Interviewer: Which target is this, and what does the work begin from?

Designer: The target is a RidA family protein from an unclassified Pseudomonas, and the binder is a nanobody.

Target sequence: MILPAGSTRARANDLEGDTASQTRETLRNIESLLAQAGTDKARILSATIYLRDIATDFAAMNGVCDEWLPLGSAPARATVQATLCDPRMRVEISVIAAANA

Starting binder, numbered straight along the chain: QVQLVESGGGLVQAGGSLRLSCAVSGRNLIIDSAGWFRQAPGKEREFVATIRASSGSTLYADSVKGRFTISRDTAKNMVFLQMNSLKIEDTALYYCAVRGATYDPEVGVYNSSYYWGQGTQVTVSS

A model of the two together, with the target as the first chain:
């Protein structure tokens, strides 16, 4: 059963870190936003990841995300290269999650 | 482009053992995790086991813990399920699955999703 979904988008506050560090902080910010919306990361239905430099940073971003997601139920994900609004920003993440019943 | 081919299914007596194999192929595939699912007649597909590619950590369904073991051969890109102490209730079509990322250079995107095999039949008789 699919419940009503909502979206949330985040980036790191500390832009001096590398891609792995920025990804971890971005995911913590997403967890906080999902909790405010009454849901959690196990309810994520899909994710879109924007990388400043996909060739250089995909592996680091992917490793952090894979460890963060539940085994056996990870959502579909698309990762693309994008010009982000600050040259130090390496990653931005948007998720769609189901609401809790 | 991504292909998963299961083998090793068949007929086995209760209490016996069977080893399933899954050959994984695909250009530009980054595997995050691999696993096995099964579907008995008249039932929904259910999770059996998964293994994380990076750490080797595993997760099993309660119904198979202690009896089944998932493993990988990373050099050969193979996934295995060792099934011991088989029960009649283990009879099902067993599917190999991987969670992974493929790069589409025409669009410039990595797509991360699950990829599924066709399944191999396991039948446990009394």
């Amino acid at each position: 059963m699919i419940l009503p979904a909502g979206s949330t988008r985040a980036r790191a506050n500390d832009l001096e870190g590398d891609t792995a560090s920025q990804t971890r902080e971005t995911l913590r910010n997403i967890e906080s936003l999902l909790a405010q919306a009454g849901t959690d990361k196990a309810r994520i239905l899909s994710a879109t990841i924007y990388l400043r430099d996909i060739a250089t940073d995909f592996a680091a971003m992917n490793g952090v995300c894979d460890e963060w997601l539940p085994l056996g139920s990870a959502p579909a994900r698309a990762t693309v290269q994008a010009t982000l609004c600050d040259p130090r920003m390496r990653v931005e993440i948007s998720v769609i999650a189901a609401a809790n019943a | 482009q991504v292909q998963l081919v299961e083998s090793g299914g068949g007929l086995v007596q209760a209490g016996g053992s069977l080893r399933l194999s899954c050959a994984v192929s695909g250009r530009n595939l980054i595997i995050d995790s691999a696993g096995w699912f099964r579907q008995a007649p008249g039932k929904e597909r259910e999770f059996v086991a998964t293994i994380r590619a990076s750490s080797g950590s595993t997760l099993y369904a309660d119904s198979v813990k202690g009896r089944f073991t998932i493993s990988r051969d990373t050099a050969k890109n193979m996934v295995f399920l060792q099934m011991n102490s088989l029960k009649i209730e283990d009879t099902a079509l067993y599917y190999c699955a991987v969670r992974g990322a493929t790069y589409d250079p025409e669009v410039g995107v990595y797509n991360s999703s699950y990829y599924w095999g066709q399944g191999t039949q396991v039948t446990v008789s009394s």

Every structure and every binding effect discussed here is computed; none has been measured.

Interviewer: Take the first trial, R52->G + S57->K + L59->F, all in CDR2. How does it alter the way the binder recognises the target?

Designer: In the starting design, R52 pairs its charge with the target's D66, hydrogen-bonds to that residue's backbone and lies against E67 and L71. L59 also rests on L71, which S57 only grazes. Recognition is predicted to worsen by a wide margin, so the start remains the best design so far. None of the three new residues keeps a lasting contact. Losing arginine's positive charge beside two acids probably hurts, though the trial can't separate the three mutations.

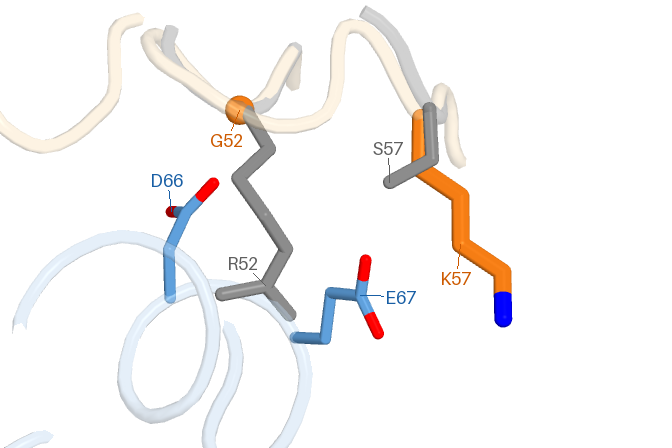
R52->G and S57->K near the target's D66 and E67, with the old side chains in gray, the new ones in orange and the target's residues in blue. These views use one predicted model apiece and draw its polar contacts as dashes; the text counts only contacts that most of the models share.

Interviewer: Next is I30->V in CDR1 + Y110->S in CDR3. Could that give the binder a tighter hold on the target?

Designer: I30 sits against the target's F58. Y110 covers I54 and F58, while its backbone pairs with the backbone of T79. The prediction is no, a much looser hold, and both mutations are dropped. The model can't place the new residues reliably, so there are no contacts to compare. Serine lacks tyrosine's large aromatic ring, a likely loss beside F58, but the valine shares any blame.

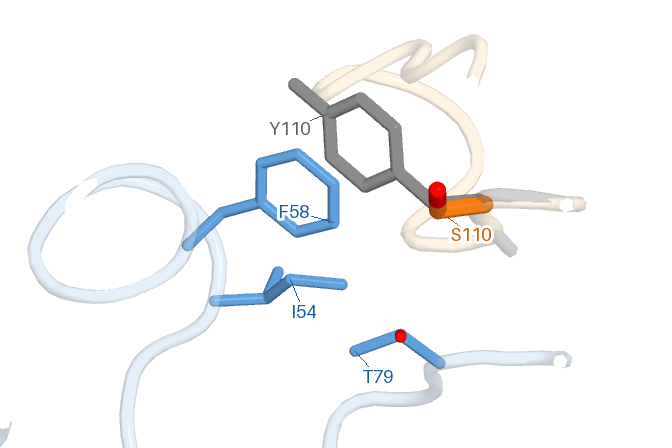
Y110->S beside the target's I54, F58 and T79.

Interviewer: What's the effect of Y110->Q + S112->W on binding to the target?

Designer: Y110 has the role just described. S112, also in CDR3, pairs backbone to backbone with the target's R77 and lies against it. The predicted effect is negative, and strongly so; the best design so far stands. Neither new side chain has a dependable position. Glutamine gives up an aromatic ring and tryptophan adds great bulk, so either could be at fault.

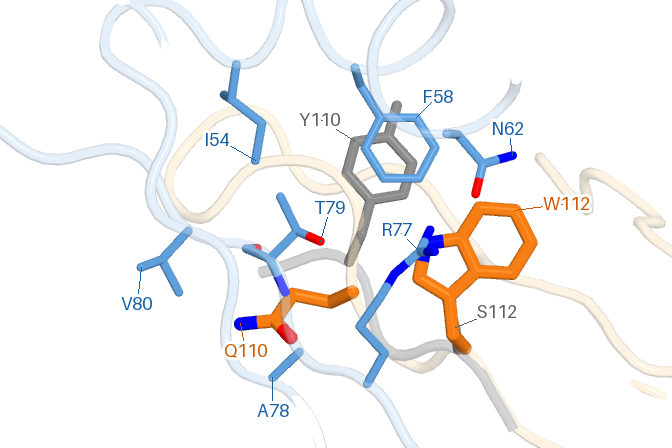
Y110->Q and S112->W, laid onto the earlier design's pose, near the target's I54, F58, N62 and R77 to V80.

Interviewer: How does S113->Q, one step along CDR3, alter recognition?

Designer: S113 has no lasting contact with the target. Recognition is predicted to improve, and Q113 is carried forward. Yet Q113 makes no lasting contact either, so the contacts don't explain the gain.

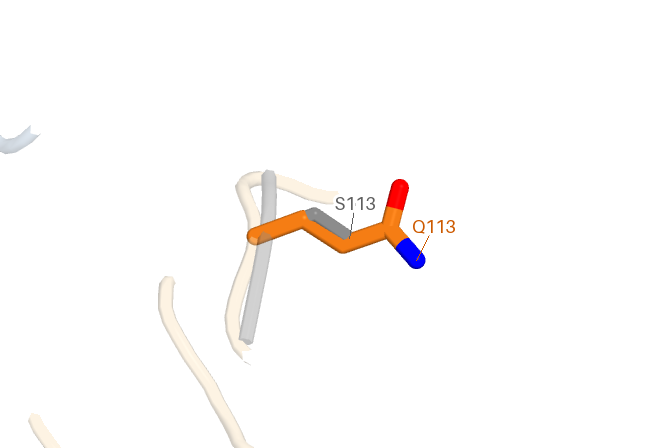
S113->Q in CDR3, with no target residue close enough to be drawn.

Interviewer: Could R52->K, which keeps the positive charge, give a tighter hold?

Designer: In the best design so far, R52 forms salt bridges with both D66 and E67 of the target, bonds to D66's backbone and rests on L71. The prediction is no, a looser hold, so R52 stays. K52 only brushes the two acids, and the binder's S112 also loses a hydrogen bond to R77. Charge alone seems not to be enough here; arginine's larger, flatter head group can make more hydrogen bonds.

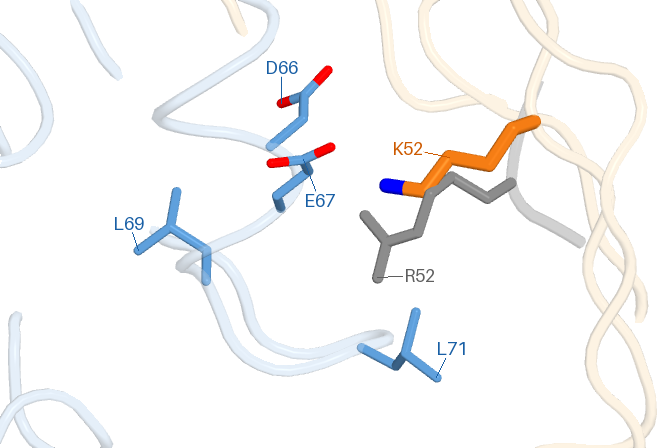
R52->K near the target's D66, E67, L69 and L71.

Interviewer: What's the effect of R99->Q + S112->F, both in CDR3?

Designer: R99 hydrogen-bonds to the backbone of the target's A74 and P75 and lies on A74, but its charge is close to the like charge of R77. S112 holds R77 through both backbone and side chain. The predicted effect is negative, by a large margin, and neither mutation is kept. No trustworthy contacts emerge for Q99 or F112. Phenylalanine can't replace serine's side-chain hydrogen bond, which may contribute, but the two changes are entangled.

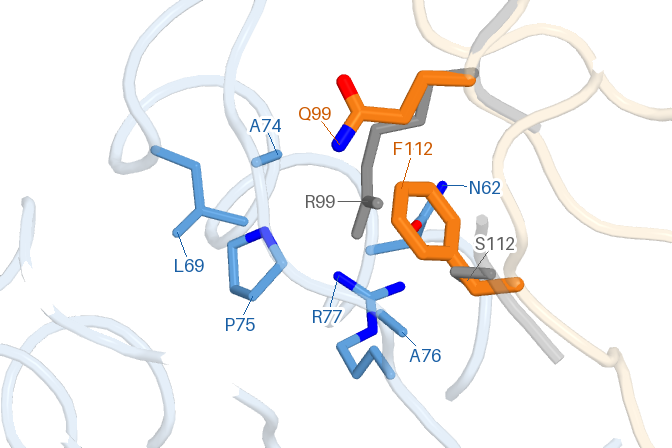
R99->Q and S112->F, laid onto the earlier design's pose, near the target's N62, L69 and A74 to R77.

Interviewer: How does D32->Q in CDR1 + Y114->R in CDR3 change recognition?

Designer: D32 bonds to the target's N62 but sits against D66, another negative charge. Y114's side chain bonds to the backbone of G72 and S73. Recognition is predicted to worsen, and both original residues remain. Q32 bonds to N62 and D66, while R114 merely skims G72. The binder's R52 gains a bond to L69's backbone but loses its salt bridge with D66. The lost tyrosine bonds and charge pair may outweigh Q32's gain.

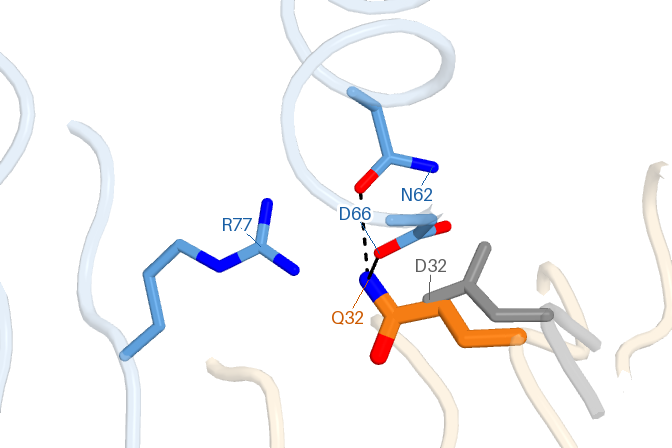
D32->Q near the target's N62, D66 and R77.

Interviewer: Could R99->K give the binder a tighter hold?

Designer: R99 has the A74 and P75 contacts already described. No, the predicted hold is looser, so the lysine is set aside. K99 still lies on A74 and gains a salt bridge with D66, but its bonds to the target's backbone vanish. Elsewhere, R52 no longer rests on E67, and Y114 loses its bond to S73. The new charge pair apparently doesn't repay those losses.

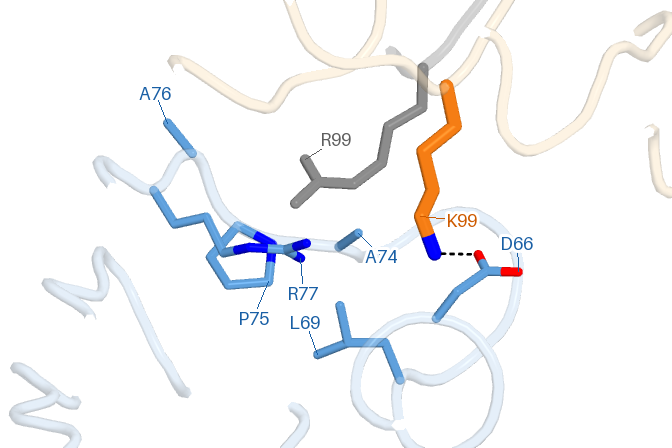
R99->K near the target's D66, L69 and A74 to R77.

Interviewer: And R99->N + Y110->F + S112->A: what's the effect?

Designer: This trial changes three CDR3 residues at once: R99 at A74 and P75, Y110 at I54 and F58, and S112 at R77. The predicted effect is negative, again by a large margin, and the best design so far is unchanged. The modelled placement is too uncertain to read contacts from. Two polar side chains are shortened or removed and a tyrosine hydroxyl is lost, but nothing here shows which matters most.

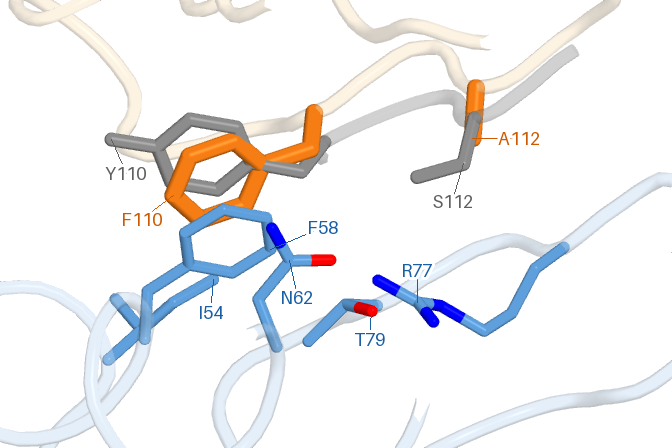
Y110->F and S112->A, laid onto the earlier design's pose, near the target's I54, F58, N62, R77 and T79.

Interviewer: S112->L changes that position alone. How does recognition respond?

Designer: S112 pairs with R77's backbone, and its side chain adds a hydrogen bond to the same residue. Recognition is predicted to worsen greatly, and S112 stays. L112 has no reliable placement. As the only mutation, it does carry the blame: a greasy side chain that can't hydrogen-bond probably suits the charged R77 poorly.

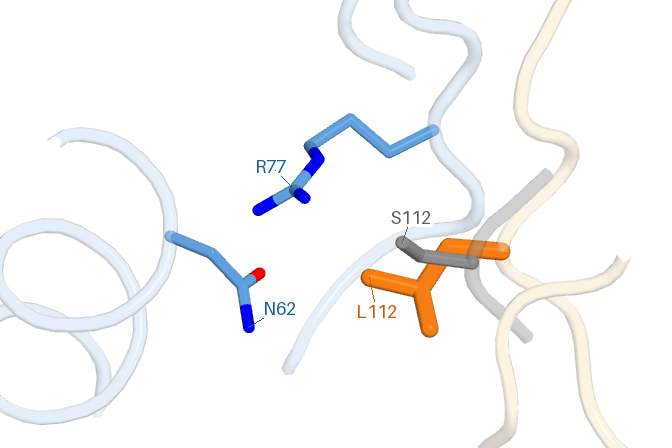
S112->L near the target's N62 and R77.

Interviewer: Could R99->Y + S112->N give a tighter hold?

Designer: These replace the arginine at A74 and P75 and the serine at R77. Yes, a tighter hold is predicted, and both mutations are carried forward. Y99 rests on A74 and P75 and keeps a bond to P75's backbone. N112 keeps the backbone pairing with R77 and adds a bond to N62, while Y114 loses its packing on G72. Removing a positive charge near R77 and adding a polar link to N62 both look helpful, but the credit is shared.

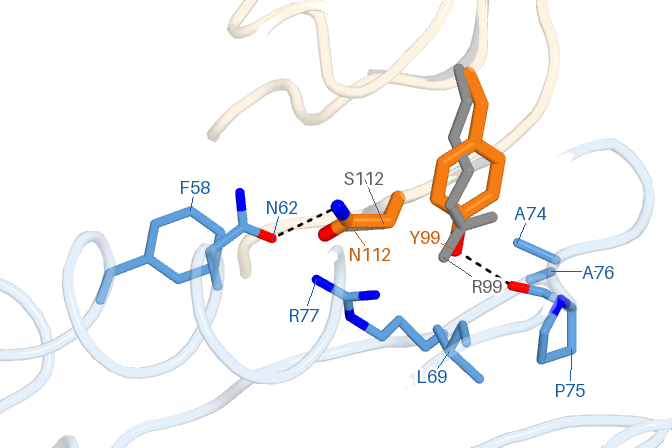
R99->Y and S112->N near the target's F58, N62, L69 and A74 to R77.

Interviewer: What's the effect of S33->T in CDR1 + N111->R in CDR3?

Designer: S33 grazes the target's L71, and N111 grazes R77 and A78. The predicted effect is neutral, so neither mutation is adopted. T33 also grazes D66, and R111 touches what N111 did. Y114 gains packing on A74, while D32 loses its packing on D66 and Y99 its packing on P75. Such light contacts plausibly leave little to win or lose.

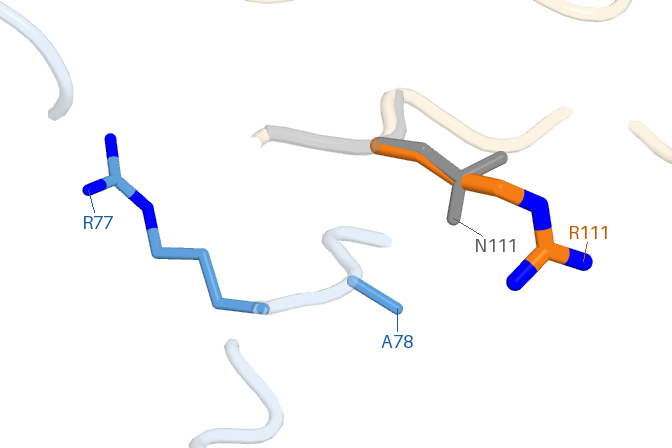
N111->R near the target's R77 and A78.

Interviewer: How does I30->L + R52->T + N112->T alter recognition?

Designer: I30 rests on F58, R52 holds D66 and E67, and N112 links N62 and R77. Recognition is predicted to worsen, and all three mutations are dropped. L30 still covers F58, T52 touches only L71, and T112 keeps R77 but loses N62. D32 gains a salt bridge with R77, and Y99 slips off P75. The missing charge at position 52 is a likely cost, as may be the lost bond to N62.

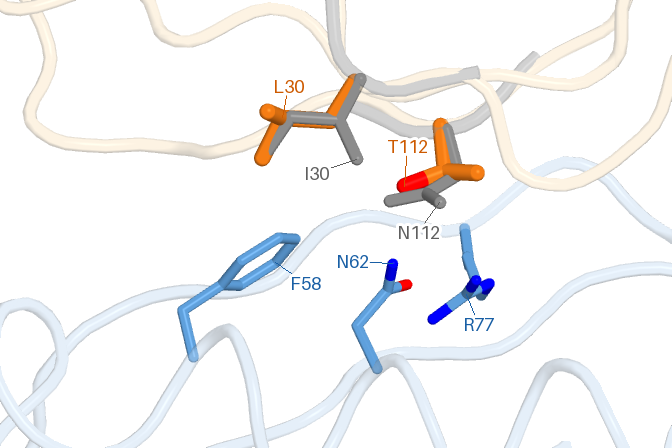
I30->L and N112->T near the target's F58, N62 and R77.

Interviewer: Could Y99->W + N111->I, both in CDR3, tighten the hold?

Designer: Y99 lies on A74 and P75 and bonds to P75's backbone; N111 makes only light contact. No, the predicted hold is much looser, and Y99 and N111 stay. Yet W99 covers A74, P75 and A76 and bonds to D66, I111 rests on A78, and Y114 regains G72. On paper that is more contact, so the contacts don't explain the drop.

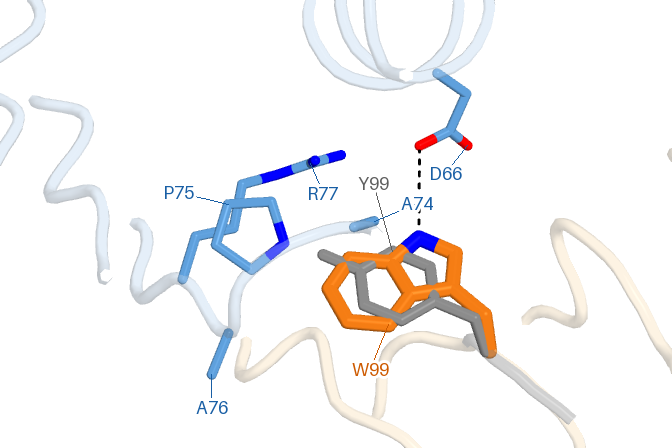
Y99->W near the target's D66 and A74 to R77.

Interviewer: What's the effect of Y99->T alone?

Designer: The same tyrosine contacts are at stake. The predicted effect is negative, so Y99 is retained. T99 has no lasting contact with the target, although D32 gains a salt bridge with R77. Threonine is probably too small, and lacks the aromatic ring, to cover A74 and P75.

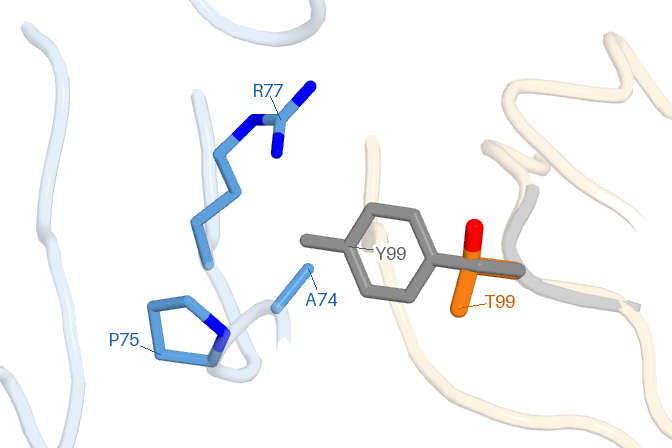
Y99->T near the target's A74, P75 and R77.

Interviewer: How does D32->N + S57->K + V109->R, one mutation in each CDR, alter recognition?

Designer: D32 bonds to N62 but crowds D66 with a like charge. S57 grazes L71, and V109 rests on A78 and V80. Recognition is predicted to improve, and all three mutations are carried forward. N32 keeps the N62 bond and the D66 packing, K57 still grazes L71, and R109 still covers A78 and V80. Y99 loses its packing on P75. Relieving the repulsion at D66 is a plausible benefit, but the three aren't separated.

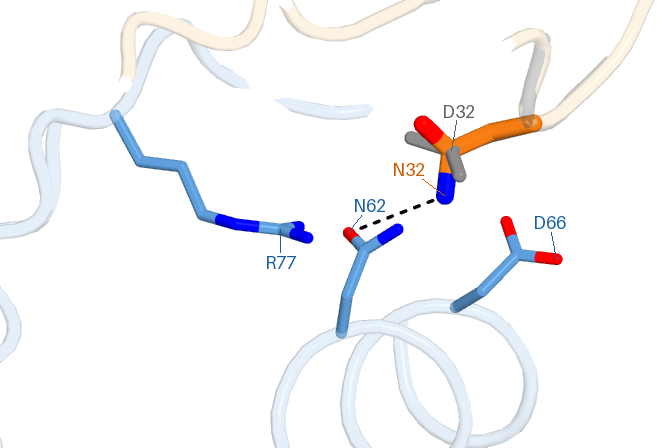
D32->N near the target's N62, D66 and R77.

Interviewer: Could Y110->H + N111->R + Y114->D, all in CDR3, give a tighter hold?

Designer: Y110 covers I54 and F58, N111 grazes R77 and A78, and Y114 bonds to the backbone of G72 and S73. No, a much looser hold is predicted, and none is kept. H110 preserves Y110's contacts, and R111 still brushes R77. D114, however, touches nothing lastingly, and L59 comes away from L71. Losing tyrosine's reach at 114 is the likeliest cause, though not an isolated one.

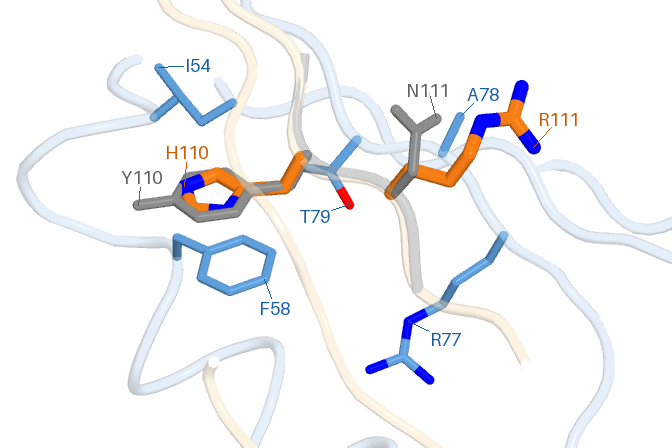
Y110->H and N111->R near the target's I54, F58 and R77 to T79.

Interviewer: What's the effect of R52->I?

Designer: R52 still bridges D66 and E67, bonds to D66's backbone and rests on L71. The predicted effect is negative, so R52 remains. I52 keeps only L71. N32 gains a bond to D66, and the binder's F37 and F47 now rest on G72, but a greasy side chain can't replace the charge pairing with two acids.

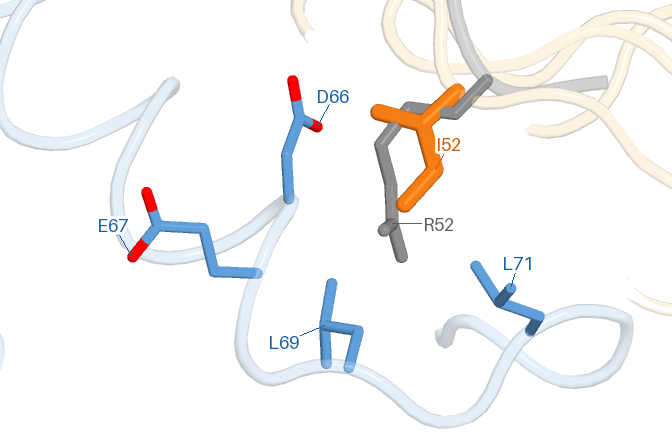
R52->I near the target's D66, E67, L69 and L71.

Interviewer: Which design ends up as the overall best?

Designer: The one carrying D32->N, S57->K, R99->Y, V109->R, S112->N and S113->Q. It is predicted to bind far better than the start.

Final binder: QVQLVESGGGLVQAGGSLRLSCAVSGRNLIINSAGWFRQAPGKEREFVATIRASSGKTLYADSVKGRFTISRDTAKNMVFLQMNSLKIEDTALYYCAVYGATYDPEVGRYNNQYYWGQGTQVTVSS

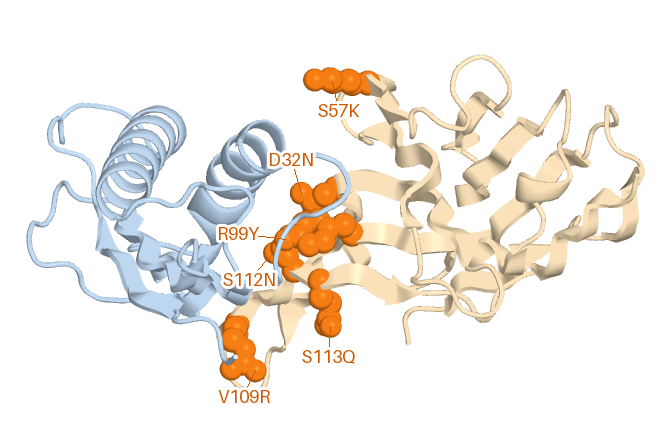
The whole final complex, with the target in pale blue, the binder in pale orange and the side chains that differ from the start as orange spheres.

Interviewer: So what does this target want from a binder?

Designer: The predictions favor arginine at position 52, facing D66 and E67. Lysine and isoleucine each do worse there alone, and glycine and threonine do worse in company. At 99 they favor tyrosine over A74 and P75: threonine alone does worse, as does tryptophan alongside another mutation. Position 112 needs a small polar residue beside R77. Asparagine, which also reaches N62, is in the best design, leucine alone fares badly, and bulky aromatics fail in combinations.

Keep tyrosine at 110 against I54 and F58, and at 114 for the backbone of G72 and S73. Every replacement tried does worse, but always alongside other mutations, so that advice is less certain. At 32, a neutral asparagine looks better suited than aspartate to a place beside D66, again without isolated proof. K57 appears in both a losing and a winning combination, R109 in one winning one, and Q113 helps for no visible reason.

Above all, avoid giving up the charge pairing at D66 and E67, putting greasy bulk beside R77, or judging a mutation by its number of contacts: W99 gains several and still loses ground.